The target was a polymerase beta nucleotidyltransferase domain-containing protein from Bacteroidota.

Target sequence: MQPDLNKLLDLEKLIPLLENHQVNKAYLFGSILNENFDSNTSDFDFLVEIDEADPLVKGELLISLWDKLESLTNRKVDLLTPESLTNPILKKSIDANKMKIYDRSGAEVFD

Starting minibinder: FSDEELLRKIRELEEAEPAGRAFARRLARRYGADYGRRWLEWFRRNQAFHRRWYEAELARVRA

Every structure and every effect on binding described here came from computation, not from an experiment.

The first variant, L27W+R38Y+R45Q, gave a large predicted loss in binding. In the starting binder, L27 lay against target L56 and G59, R38 formed salt bridges with target D67 and E70, and R45 paired with target D78. The variant could not be placed reliably on the target. Removing two positive charges that faced acidic residues was a plausible cause, though the bulky tryptophan may have contributed.

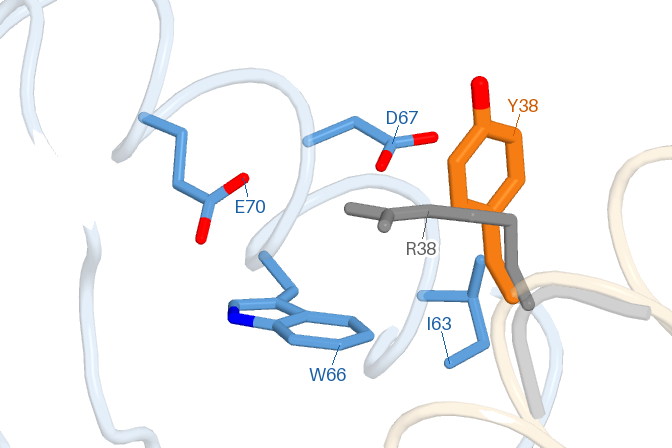
R38Y, overlaid on the earlier pose, with the old side chain gray, the new one orange, and target I63, W66, D67 and E70 blue. Each close-up shows one of several predicted models, with close polar atoms joined by dashes; a bond that most other predictions lack is treated as absent in the text.

With F23M+R26N+R45L, predicted affinity fell. On the binder's first helix, F23 had covered target P55 and L56, and R26 had also touched L56, but neither replacement held a steady contact. Binder L45 still reached target W66 and D78 but had no charge to pair with the aspartate. Either loss could have mattered.

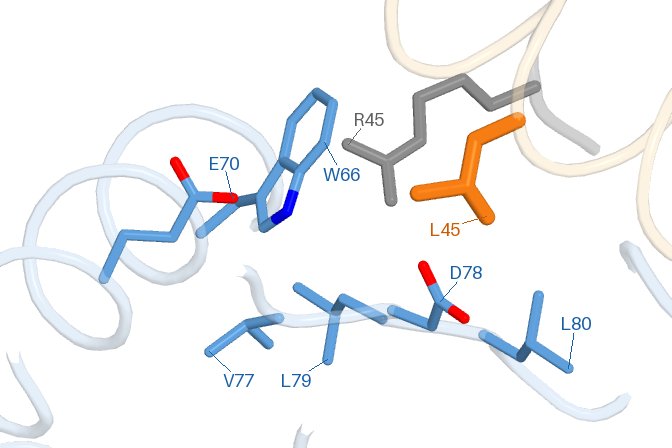
R45L beside target W66, E70 and V77 to L80.

W39Q left predicted binding about the same. The tryptophan, on the binder's second helix, had touched target G59, L62 and I63, whereas glutamine reached only I63. The broad nonpolar coverage of that ring was apparently dispensable.

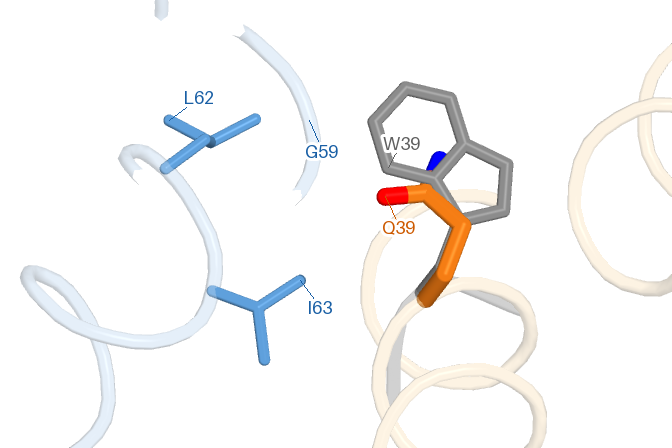
W39Q with target G59, L62 and I63.

W39Y+F49M was computed to be favorable and became the parent sequence. Binder Y39, like the glutamine before it, touched only target I63. M49 kept the phenylalanine's contacts with target L80 and L90 and also reached D78, while binder H50, W53 and Y54 gained contacts with target N87, S93 and I89, respectively. A flexible methionine may have let this end of the helix settle better, but neither change was tested alone.

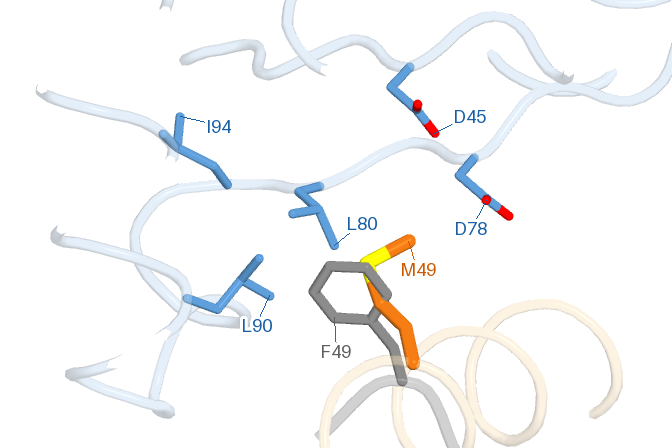
F49M among target D45, D78, L80, L90 and I94.

Next came H50Q+W53E, with no real shift in predicted affinity. Binder Q50 kept the histidine's hydrogen bonds to the backbone of target S84 and T86 and added bonds to T86 and N87. E53 retained target L90 but gave up the tryptophan's contacts with I89 and S93. Better hydrogen bonding may have offset poorer packing, or both changes may have mattered little.

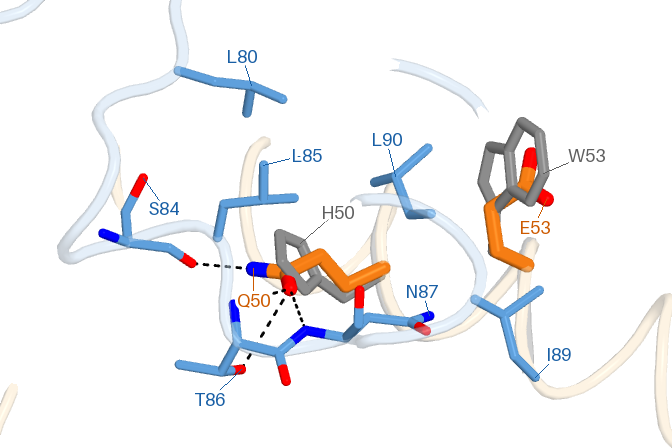
H50Q+W53E along target S84 to N87, I89 and L90.

R38Q+H50T was predicted to diminish binding sharply. No trustworthy bound arrangement emerged, so only the old contacts offered clues. Glutamine lacked the charge that binder R38 had presented to target D67 and E70, and threonine was probably too short to reach the target backbone as H50 had.

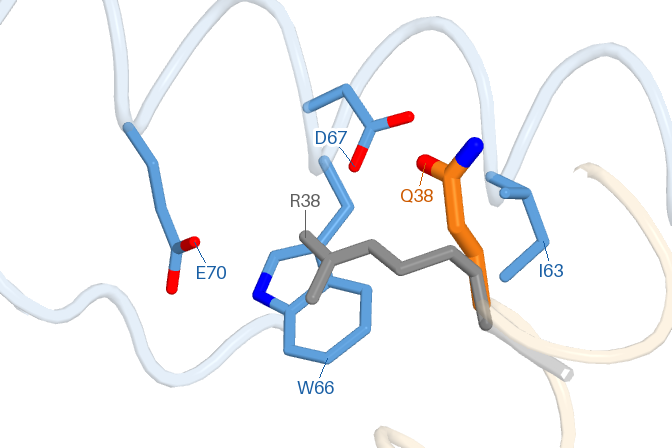
R38Q superimposed on the earlier pose, near target I63, W66, D67 and E70.

For R38L+H50T, the predicted loss was also large, again without a dependable pose. Leucine could in principle have mimicked the arginine's nonpolar contact with target I63 and W66, but not its salt bridges. Because this variant and the previous one shared H50T, the effects of the two positions could not be separated.

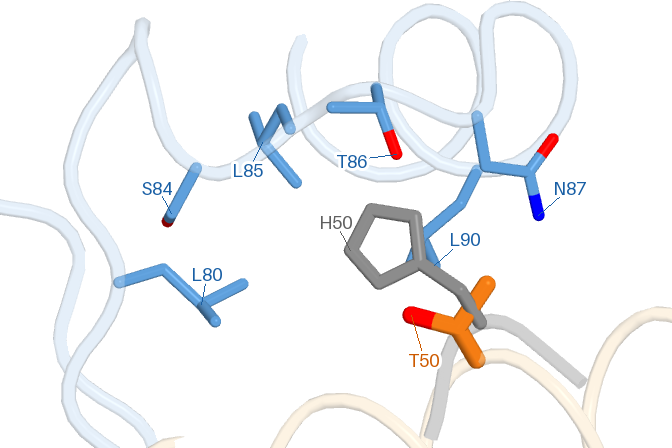
H50T with target L80, S84 to N87, and L90.

W53Q on its own was computed to be neutral. The glutamine stayed against target I89 and L90, lost S93 and formed a hydrogen bond to N87. A smaller polar side chain thus seemed able to stand in for the large ring, but the parent sequence stayed as it was.

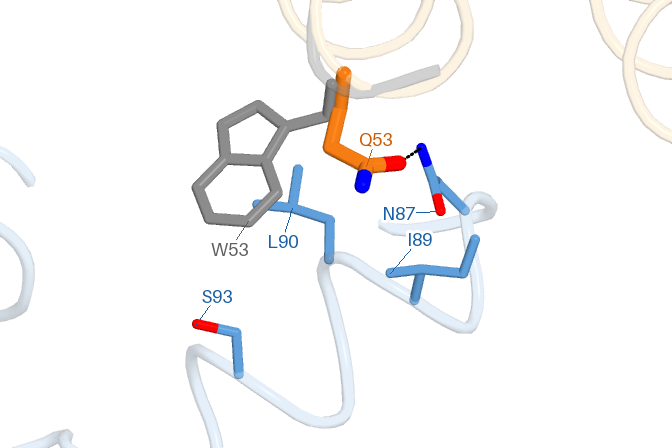
W53Q near target N87, I89, L90 and S93.

F23L lowered predicted affinity. Where the phenylalanine had rested on target P55 and L56, leucine only grazed them. This single change suggested that hydrophobicity was not enough here, and that the patch called for the reach or flat face of an aromatic ring, a common partner for proline.

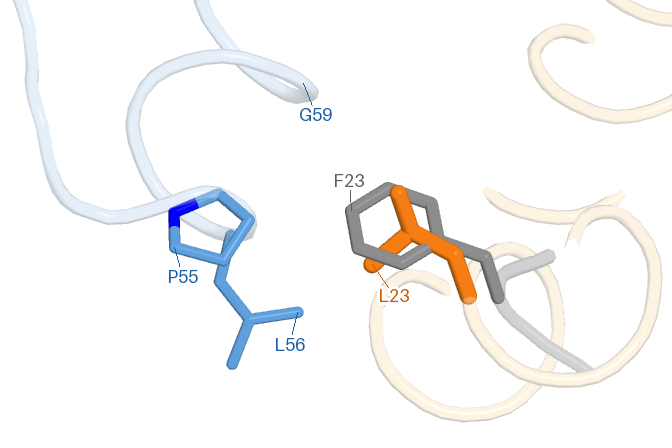
F23L opposite target P55, L56 and G59.

F23V+Y35E+R38E was computed to be strongly unfavorable. Binder V23 made no lasting contact with the target. E35 replaced a hydrogen bond to target E60 with a nearby like charge, and E38 put another negative charge beside target D67, where arginine had made a salt bridge. A new pairing of binder R30 with target D54 did not rescue the variant. Repulsion from the acidic target helix probably compounded the loss of the ring.

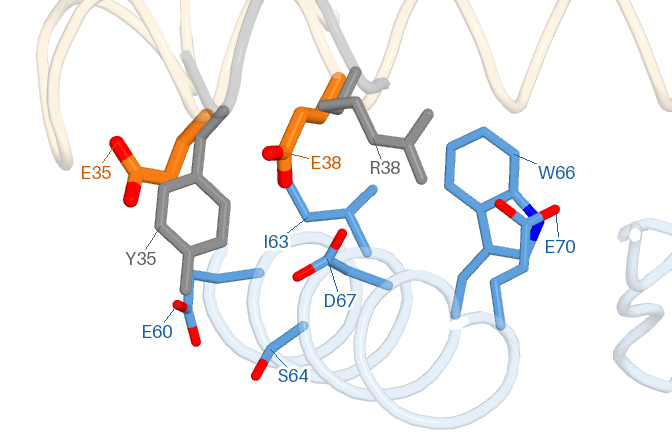
Y35E+R38E facing target E60, I63, W66, D67 and E70.

With F1S+R38V, predicted affinity fell steeply, and the binder's position became uncertain. Serine removed the N-terminal ring that had lain on target P88 and I89, while valine could not form salt bridges to target D67 and E70. Every variant lacking R38 had fared very poorly, which implicated the arginine even though it was never changed alone.

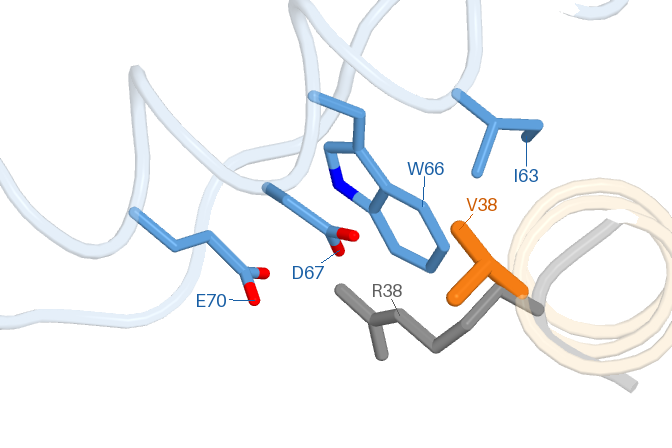
R38V laid over the earlier pose, with target I63, W66, D67 and E70.

Y31F+Y35F+R45H brought a predicted loss. Both phenylalanines preserved the packing against the target helix, and F31 added target V57, although F35 could no longer hydrogen-bond to target E60. Binder R45, which in this parent sequence touched target W66 and K76 and paired with E70, gave way to a histidine with no steady contact. Losing that long, charged side chain seemed the likeliest cause.

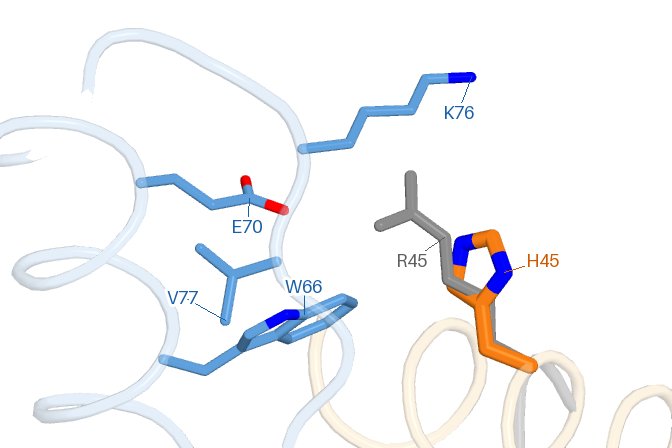
R45H near target W66, E70, K76 and V77.

H50Q+E57D was computed to be unfavorable. Binder Q50 again made additional hydrogen bonds to target T86 and N87, and D57 touched target I89 just as the longer glutamate had. The contacts did not explain the drop.

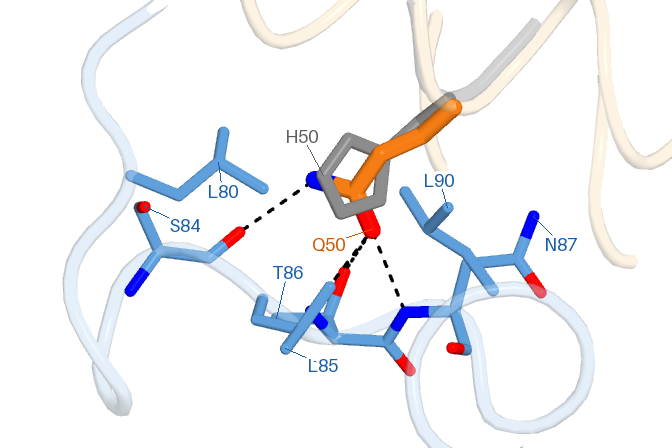
H50Q beside target L80, S84 to N87, and L90.

Y35V made little difference to predicted binding. The tyrosine had hydrogen-bonded to target E60 and leaned on E60 and I63, and valine hardly reached either. That hydrogen bond therefore appeared to contribute little, which also made Y35F a less likely cause of the earlier loss.

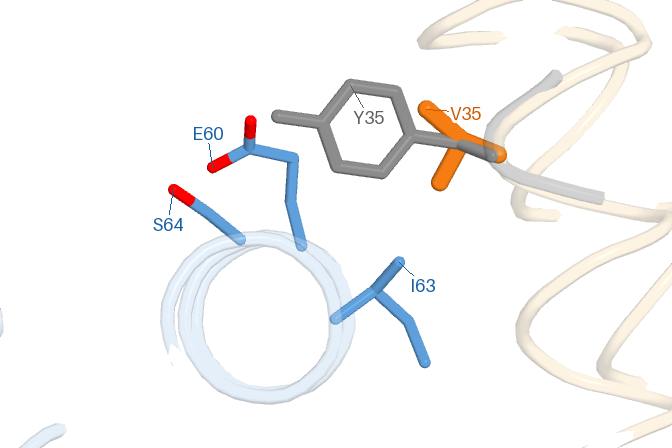
Y35V with target E60, I63 and S64.

F1M produced a predicted gain and joined W39Y+F49M in the parent sequence. The methionine only brushed target P88 and I89, where phenylalanine had made fuller contact, and binder R45 now sat near the like-charged target K76. Neither observation accounted for the improvement.

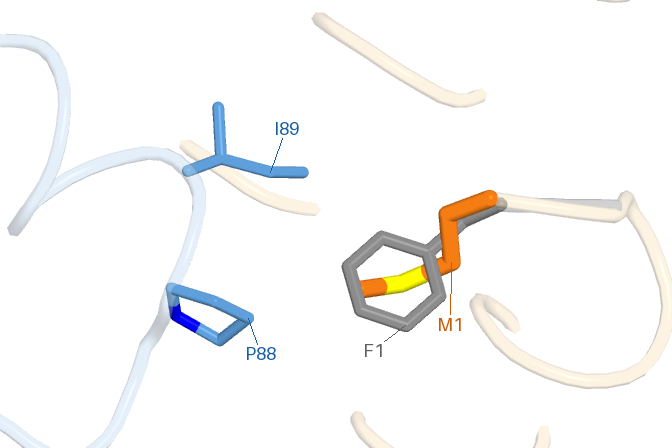
F1M next to target P88 and I89.

After W42L, predicted affinity was essentially unchanged, and the parent sequence was retained. Leucine preserved the nonpolar contacts with target L62, I63 and W66 but lost the tryptophan's contact with S84 and its hydrogen bond to the L79 backbone. Nearby, binder N46 gave up its bond to target S84 and replaced binder M49 against target L80. Covering the hydrophobic patch seemed to be enough at this position.

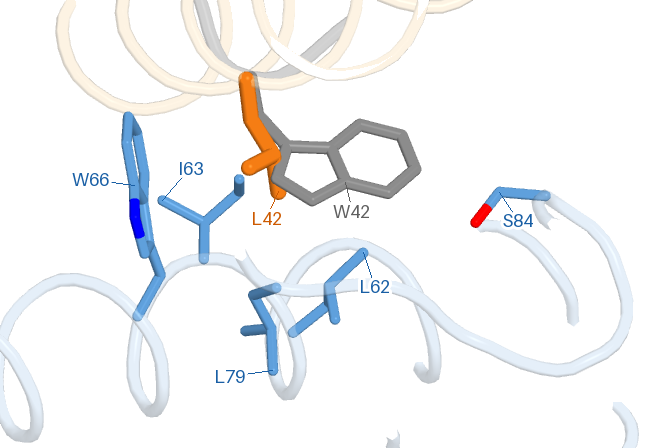
W42L among target L62, I63, W66, L79 and S84.

W42L+H50Q+W53Q was predicted to boost binding, and all three changes were carried forward. Binder L42 nestled against target L62, I63, W66 and L79. Q50 hydrogen-bonded to the backbone of target S84, T86 and N87, while Q53 bonded to N87 and stayed against I89 and L90. Binder M49 also exchanged target L80 for F29. W42L and W53Q had each been neutral alone, and H50Q had brought no gain in other pairings, so the benefit may have depended on the combination. Perhaps trimming both tryptophans let the glutamines fit the target loop more closely.

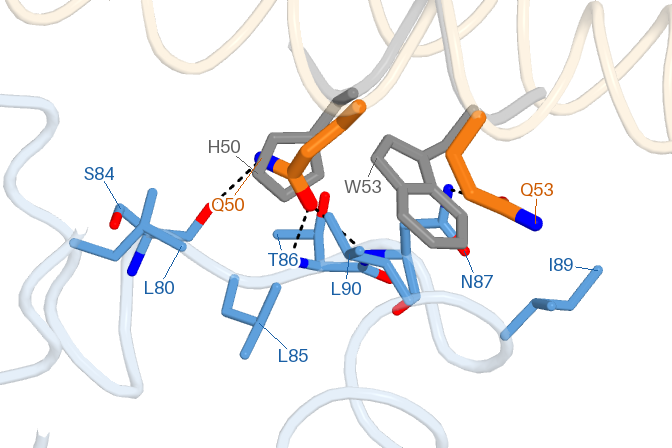
H50Q+W53Q along target S84 to N87, I89 and L90.

That variant, F1M+W39Y+W42L+F49M+H50Q+W53Q relative to the start, was the best overall. Its predicted binding was far better than that of the starting design, and its interface was modelled with confidence.

Final sequence: MSDEELLRKIRELEEAEPAGRAFARRLARRYGADYGRRYLELFRRNQAMQRRQYEAELARVRA

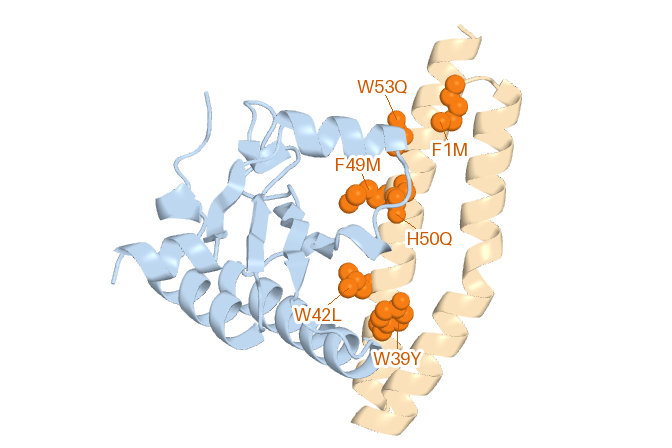
The whole final complex, with the target pale blue, the binder pale orange, and side chains that differ from the start as orange spheres.

Taken together, the predictions favored long, positive side chains at binder positions 38 and 45. In the final model both arginines lay against target W66, with R38 paired to target D67 and E70, and R45 to target D43 and D78. They also favored phenylalanine at binder position 23, over target P55 and L56, and accepted either leucine or tryptophan at 42, against target L62, I63 and W66. Further along, the best combination put binder M49 against target F29 and L90, with glutamines at 50 and 53 hydrogen-bonding to the target around N87. Methionine was preferred at binder position 1 for no evident structural reason, while positions 35 and 39 tolerated smaller side chains.

The predictions argued against shrinking binder F23 and, on the evidence of combined changes only, against removing either arginine, shortening position 50 to threonine, or placing acidic side chains opposite target E60 and D67.